# Designing a minibinder against holo-[acyl-carrier-protein] synthase

The target was holo-[acyl-carrier-protein] synthase, the enzyme that attaches a phosphopantetheine arm to acyl carrier protein. Its site combined a largely hydrophobic helical surface, a rim rich in arginine and lysine, and a neighboring loop.

Target sequence: MSIFGIGVDMVNVDRVKKIHEKYGDRFVSKILNYSEIELYKEANDQHRFLANRFAGKEAASKALGTGISKGVTWKDFGIVAKPSGQPELLLSDNMKKLFDREGIASSHVSLTDEKPWSMAFVILERNQ

Starting binder, 68 residues: SAVREFLHALGYEPFGSFEELAGAAREYVRRTTNPGAKREVRELIREAETYPEMRVQLVIVLEEAARQ

Here is the predicted structure of the unmutated complex.
Amino acid sequence: MSIFGIGVDMVNVDRVKKIHEKYGDRFVSKILNYSEIELYKEANDQHRFLANRFAGKEAASKALGTGISKGVTWKDFGIVAKPSGQPELLLSDNMKKLFDREGIASSHVSLTDEKPWSMAFVILERNQ
Amino acid sequence: SAVREFLHALGYEPFGSFEELAGAAREYVRRTTNPGAKREVRELIREAETYPEMRVQLVIVLEEAARQ
């Protein structure tokens, strides 16, 4: 196995909070896909939740090498939890096809936060 | 929707590149006669270049403008 790409992103939770307070669900609907909506509704700190997910999606797009561009959107990635509690990257159908074409076999996600910062780190691996 | 069609007619897809988004935003600034809207959108273009989460706000603002 070899590394396909690495991405990191850091987000200011207070800036996300200001946008969320101003636009509410319109902001949420631009970022979160349907698999994340229930997690968002149940989150203890929705602003931190949104910031962590935004950072994760940005980091994933950087690891892919595209950023959020060229047909890659924030909704093409979801950040959910494994049974262990570890974050896991979920892919849209569009991203599954792209990952298959590029030979990307696995992904790893790490999230951390300390006010006012949220940070995500993503590694994509290809099969040898 | 009418908003998606408006942005598409300007050559911007909602989750395209920042350069495409900024281009649409600059075109709006050229067309609008509202000085407050000009200032707000110019500032959002600068912020969105530095802070990717501000791109989301810029999209929302352009969508609102398109509904007017």
């Amino acid at each position: 196995m070899s590394i396909f790409g690495i991405g990191v992103d850091m987000v200011n939770v207070d800036r996300v909070k200001k946008i969320h307070e101003k636009y509410g669900d319109r902001f949420v609907s631009k970022i979160l896909n349907y698999s994340e909506i229930e997690l968002y509704k149940e989150a203890n700190d929705q602003h931190r939740f949104l910031a962590n997910r935004f950072a994760g999606k940005e980091a994933a797009s950087k690891a892919l090498g595209t950023g959020i561009s060229k047909g890659v959107t924030w909704k093409d990635f979801g950040i959910v939890a494994k049974p262990s509690g570890q974050p896991e990257l979920l892919l849209s159908d569009n991203m599954k096809k792209l990952f298959d074409r590029e030979g990307i076999a696995s992904s790893h996600v790490s999230l951390t936060d300390e006010k006012p910062w949220s940070m995500a780190f993503v590694i994509l691996e290809r099969n040898q | 929707s009418a908003v998606r069609e408006f942005l598409h007619a300007l050559g911007y897809e909602p989750f395209g590149s920042f350069e495409e988004l900024a281009g649409a935003a600059r075109e709006y600034v050229r067309r609008t006669t509202n000085p407050g809207a000009k200032r707000e959108v110019r500032e959002l273009i600068r912020e969105a270049e530095t802070y990717p989460e501000m791109r989301v706000q810029l999209v929302i603002v352009l969508e609102e403008a398109a509904r007017q």

The starting binder docked mainly through helix 4. Its V56 and I60 lay against target F27 and K30, its E53, E63 and E64 paired with basic side chains, and its loop residue F15 reached target W74.

All structures and binding outcomes here are predictions, with no experimental measurements behind them. Each variant was built on the best design so far and compared with it, and edits always refer to the binder.

## Helix 4 beside target R15 and F54

The first variant combined P52->S and V59->L and was a better predicted binder. Binder P52 had rested against target F54 and E58, and serine kept the F54 contact. At position 59, valine had only grazed target K30, whereas the longer leucine packed against it, plausibly along the hydrocarbon stretch of the lysine. Binder I60 lost contact with target R26. Either edit could have supplied the gain, and both were carried forward.

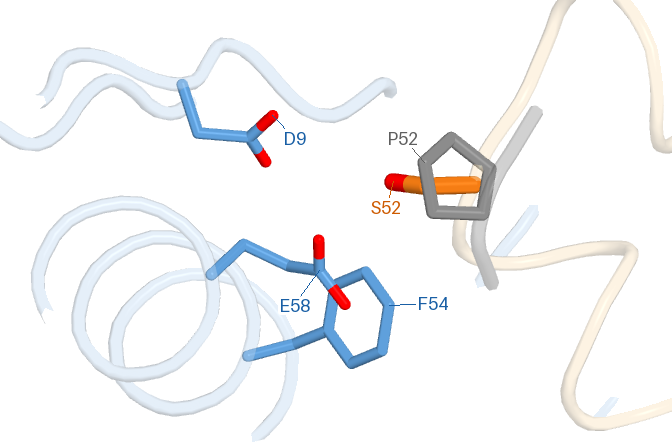
P52->S beside target D9, F54 and E58, with the old side chain in gray, the new one in orange and target residues in blue. In every panel, a dashed line is a polar contact in that particular model; a bond that most other predictions lack is treated as absent in the text.

S52->A with E53->D was expected to reduce affinity sharply. Alanine touched target F54 and E58, but it has no hydroxyl to offer an acidic neighbor. Binder E53 had formed a salt bridge with target R15 while lying against V16, I19 and F54. Aspartate, one methylene shorter, kept the bridge but no longer reached V16 or I19.

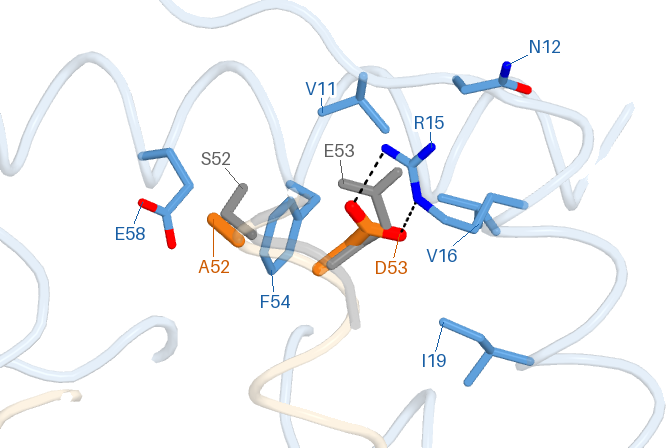
E53->D and S52->A among target R15, V16, I19, F54 and E58.

Pairing E53->D with E40->Q also gave a much poorer predicted binder. Aspartate again held target R15 and lost V16, though this time it retained I19. On binder helix 3, neutral Q40 gave up the salt bridge that glutamate had made with target K22. The two aspartate variants suggested that length mattered at position 53 as well as charge, although neither tested that edit alone.

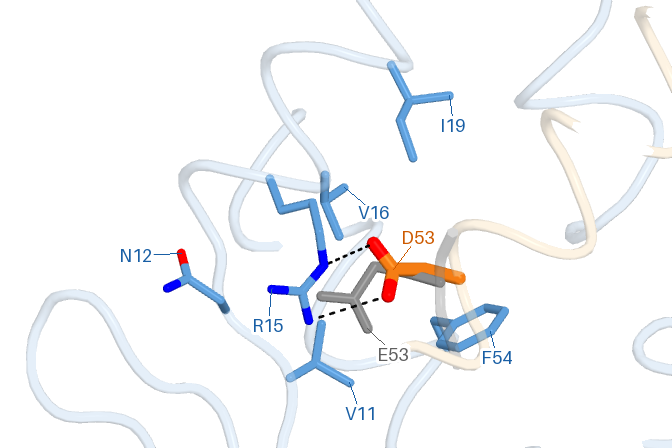
E53->D with target V11, N12, R15, V16, I19 and F54.

The variant carrying Y51->F and I60->P was expected to bind far more weakly. Binder Y51 had leaned on target R15, and I60 on target Y23, F27 and K30, but the new complex could not be modelled reliably. Proline was the likelier culprit, since it removes a backbone hydrogen-bond donor from the middle of a helix.

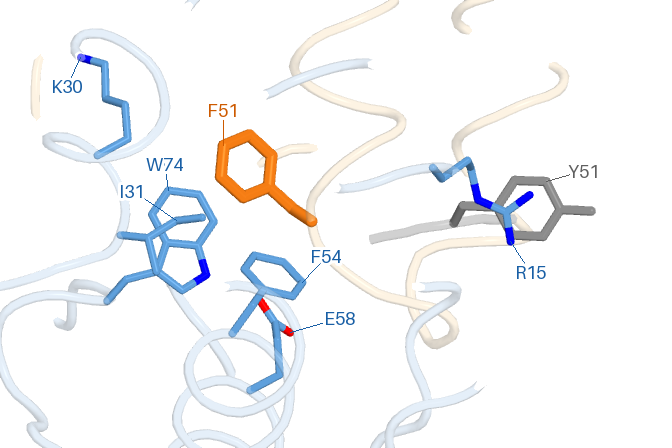
Y51->F, with the variant laid onto the earlier pose, near target R15, F54, E58 and W74.

S17->H together with E53->R produced a much poorer predicted binder. Binder S17 had only brushed target I68 and S69, while E53 had been paired with target R15. No dependable pose emerged. Replacing that attraction with repulsion between arginines was a plausible cause, but the histidine could not be ruled out.

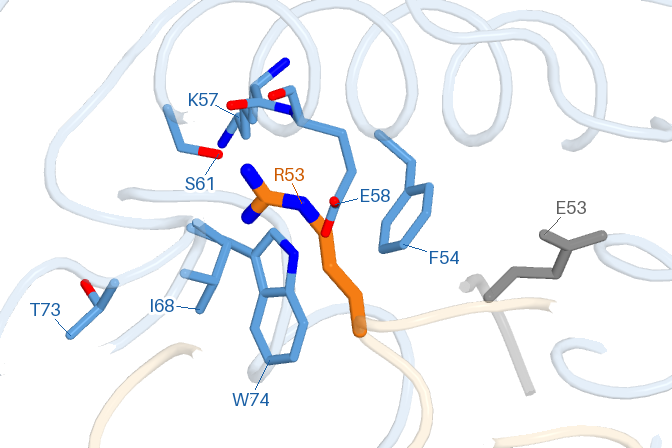
E53->R, with the variant laid onto the earlier pose, near target F54, K57, E58 and W74.

## The target loop and the flanks of helix 4

F15->I, on its own, was expected to reduce affinity. Binder F15 had packed against target T73 and W74 and made a backbone hydrogen bond with target K70. Isoleucine lost these contacts and merely skimmed target I68 and K70, while binder E53 slipped off target I19. In this pose, a smaller, branched side chain apparently could not stand in for the aromatic ring.

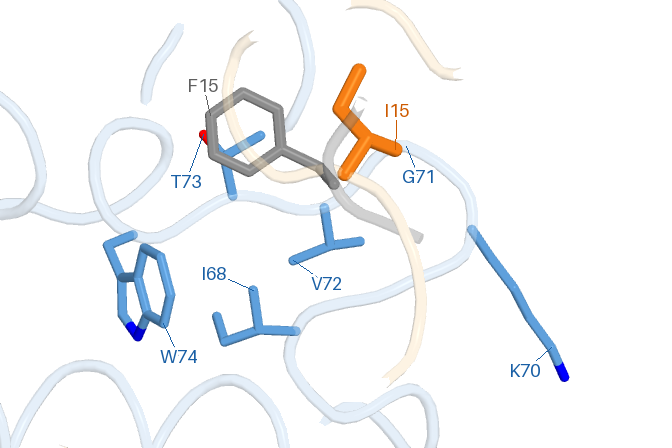
F15->I beside target I68, K70, G71, V72, T73 and W74.

With L44->I and Y51->L, predicted affinity fell steeply. Binder L44 had made no lasting contact with the target, and Y51 had lain against target R15. The variant's placement was too uncertain to supply new contacts. Losing a ring beside arginine may have hurt, as may putting a beta-branched residue into helix 3.

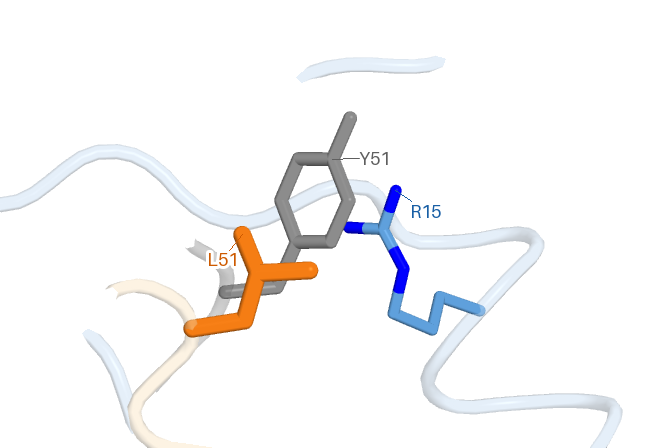
Y51->L next to target R15.

The single edit Q57->M was expected to enhance affinity greatly. Glutamine had touched target I19 and Y23, and methionine packed against Y23. Its flexible, nonpolar side chain probably suited that aromatic surface better than an amide, which is costly to strip of water.

The binder also shifted on the target. Binder F15 let go of target K70, T73 and W74, while binder G11 formed backbone hydrogen bonds with target K70 and G71, and binder Y12 with K70. The gain may therefore have owed as much to the new seating as to the methionine's own contact. M57 was kept.

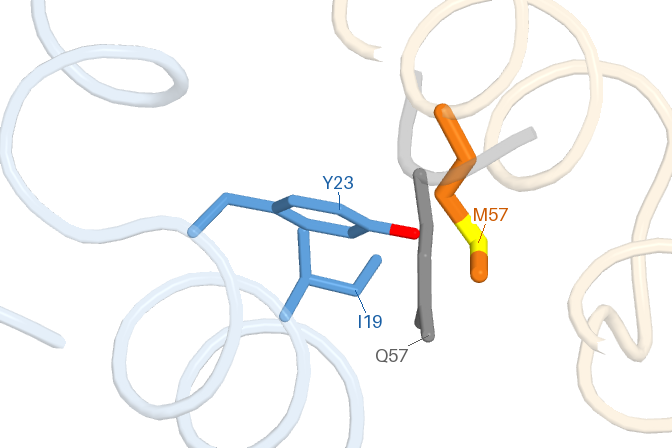
Q57->M with target I19 and Y23.

Combining A48->H with E53->L gave a far poorer predicted binder. Binder A48 had been at the fringe of target R15, and E53 had bridged to that arginine while touching target I19. No trustworthy pose was found. Leucine cannot pair with a charge, and histidine may also have crowded the arginine.

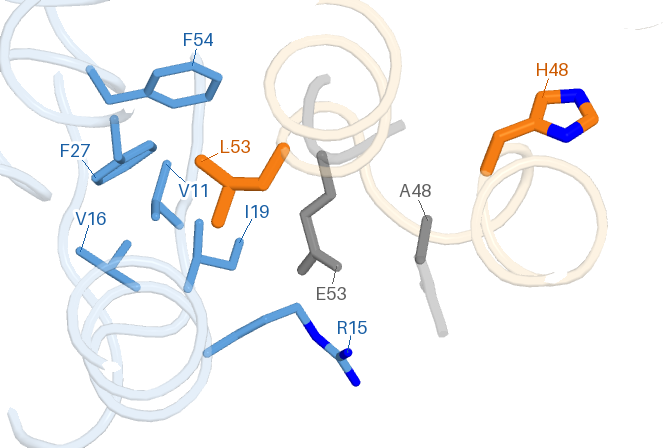
E53->L and A48->H among target R15, V16, I19, F27 and F54.

G11->R plus R55->L was expected to enhance affinity. Binder R11 made the same backbone hydrogen bonds to target K70 and G71 that glycine had. At position 55, leucine gave up arginine's hydrogen bond to the backbone of target I68 but still packed against I68 and W74. Binder P14 settled against target K70, and binder Y12 lost its backbone bond to it.

Leucine may have suited that hydrophobic patch better than a charged group, and arginine may have steadied helix 1 more than glycine did. The two effects were not separated, and both edits stayed in the best design so far.

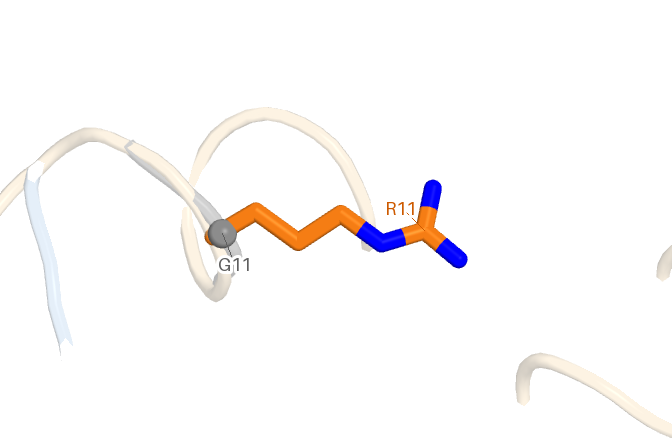
G11->R, with no target residue close enough to be drawn.

## The charged rim and the center of helix 4

The variant with E53->L and E63->K was a much poorer predicted binder. The binder's glutamates had formed salt bridges with target R15 and K30, respectively, and the variant could not be placed with confidence. Removing one acid and reversing the other probably left the binder badly matched to this basic surface.

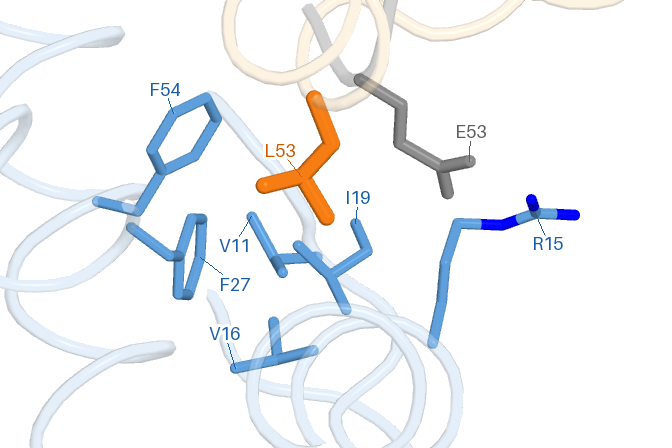
E53->L with target V11, R15, V16, I19, F27 and F54.

E49->R with V56->L left predicted affinity about the same. Position 49 still packed against target R15, but its salt bridge became a close approach of like charges. Leucine at 56 kept valine's contacts with target F27, K30 and W74 and added F54. Better packing may have offset worse electrostatics, or both effects may have been small. Neither edit was kept.

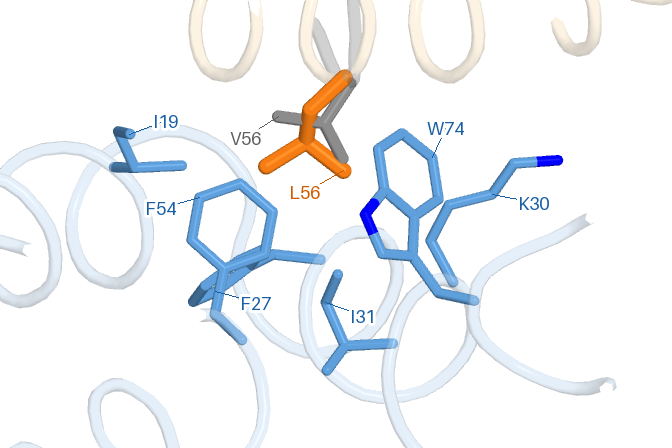
V56->L among target I19, F27, K30, I31, F54 and W74.

P35->E and S52->P together were expected to reduce affinity heavily. Binder P35 had no persistent target contact, whereas S52 by now both touched target F54 and hydrogen-bonded to target E58. The variant's pose was unreliable. Proline could not supply that bond, but the starting design had docked with P52, so the change in helix 3 may have contributed too.

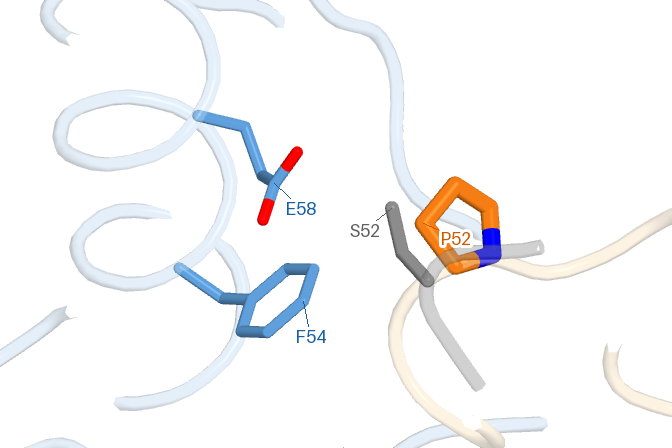
S52->P beside target F54 and E58.

A far poorer predicted binder also came from E43->V with S52->Y. Valine removed the charge that had paired binder E43 with target K22, and tyrosine put a large ring where serine had fitted beside target F54 and E58. With no credible pose to inspect, lost attraction and crowding both remained possible explanations.

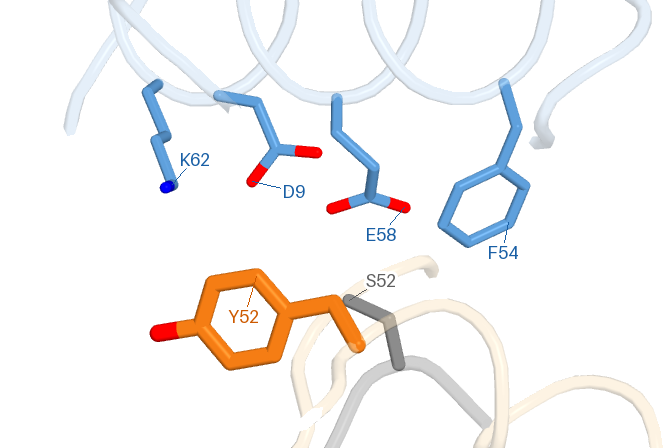
S52->Y with target D9, F54, E58 and K62.

E63->M alone was expected to cause a large drop in affinity. Glutamate had formed a salt bridge with target K30, but methionine found no stable partner, and the binder moved. This isolated edit suggested that the charge pair helped hold helix 4 in position.

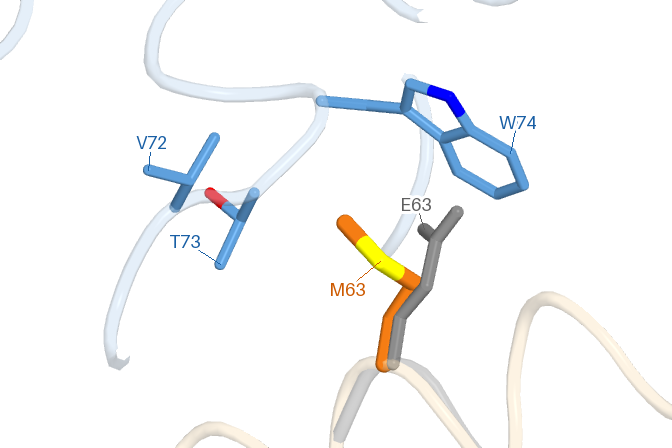
E63->M, with the old binder laid onto the new pose, near target V72, T73 and W74.

E47->D made no clear difference to predicted affinity. Aspartate preserved the salt bridge with target K22 and the backbone hydrogen bond to target R15, though it no longer packed against K22. Binder E13 also gained a backbone hydrogen bond to target S69. Charge seemed to matter more than reach at position 47, and the glutamate stayed.

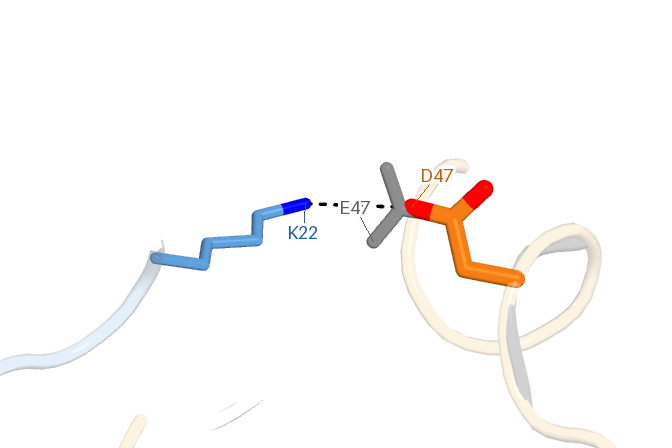
E47->D next to target K22.

## Target W74 and the adjoining loop

L55->I yielded a much poorer predicted binder. Leucine had touched both target I68 and W74, but isoleucine reached only W74, and binder Y12 lost its packing against target K70. Because the two side chains are isomers, shape was the likely issue: isoleucine branches closer to the backbone and apparently could not span the patch.

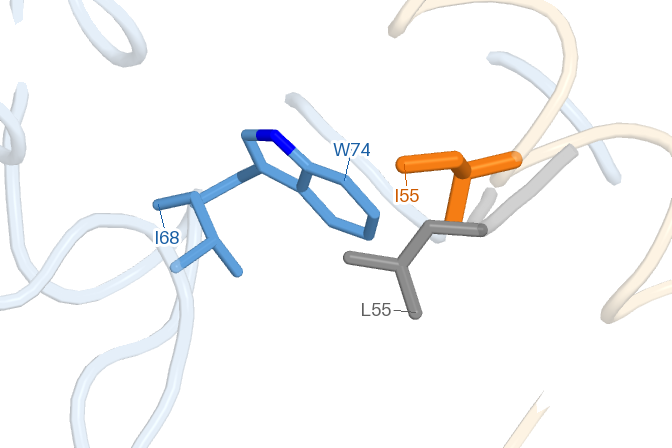
L55->I with target I68 and W74.

L10->K with R11->Y was expected to reduce affinity substantially. Binder L10 had made only glancing contact with target I68, whereas lysine hydrogen-bonded to its backbone and touched target S69. Tyrosine at 11 kept the backbone bonds to target K70 and G71, but binder Y12 stopped packing against both. That loss may have outweighed the additions, though the contacts did not clearly explain so large a drop.

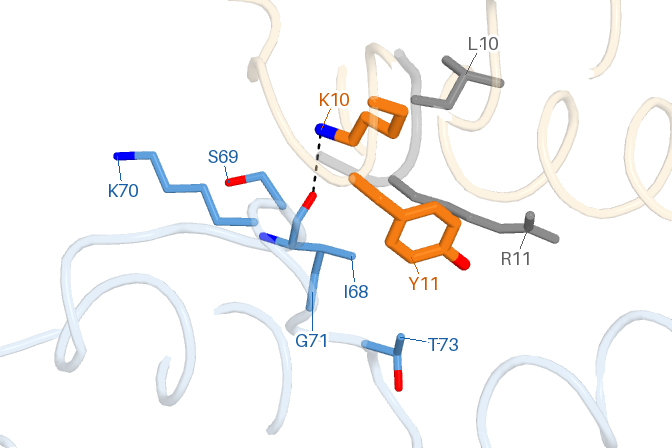
R11->Y and L10->K beside target I68, S69, K70, G71 and T73.

## What the target wants from a binder

The overall best design carried G11->R, P52->S, R55->L, Q57->M and V59->L. It was a far better predicted binder than the start, and its interface was modelled with confidence.

Final sequence: SAVREFLHALRYEPFGSFEELAGAAREYVRRTTNPGAKREVRELIREAETYSEMLVMLLIVLEEAARQ

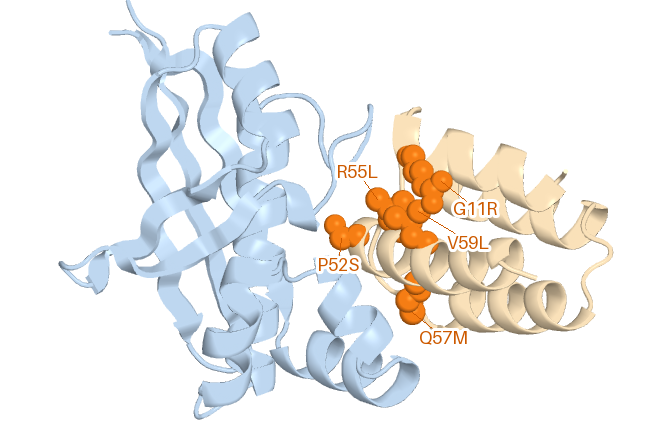
The whole final complex, with the target in pale blue, the binder in pale orange and side chains that differ from the start as orange spheres.

The predictions favored a nonpolar face on helix 4. Binder M57, the only gain traced to a single edit, lay against target I19 and Y23 in the final model. Binder L55 spanned target I68 and W74, while V56, L59, I60 and V61 together covered target Y23, F27, K30 and W74.

Around that face, the models favored acids opposite the target's basic residues, above all binder E63 against target K30 and E53 against target R15. Binder E43 and E47 paired with target K22, and aspartate served about equally at 47. Small, polar S52 suited the spot beside target F54 and E58, and binder residues 11 to 14 held the target loop through backbone hydrogen bonds and packing.

The clearest things to avoid in these predictions were isoleucine at 55 and loss of the acid at 63. Replacing E53, Y51 or S52, or putting proline at 60, also went with much weaker predicted binding, though always alongside a second edit.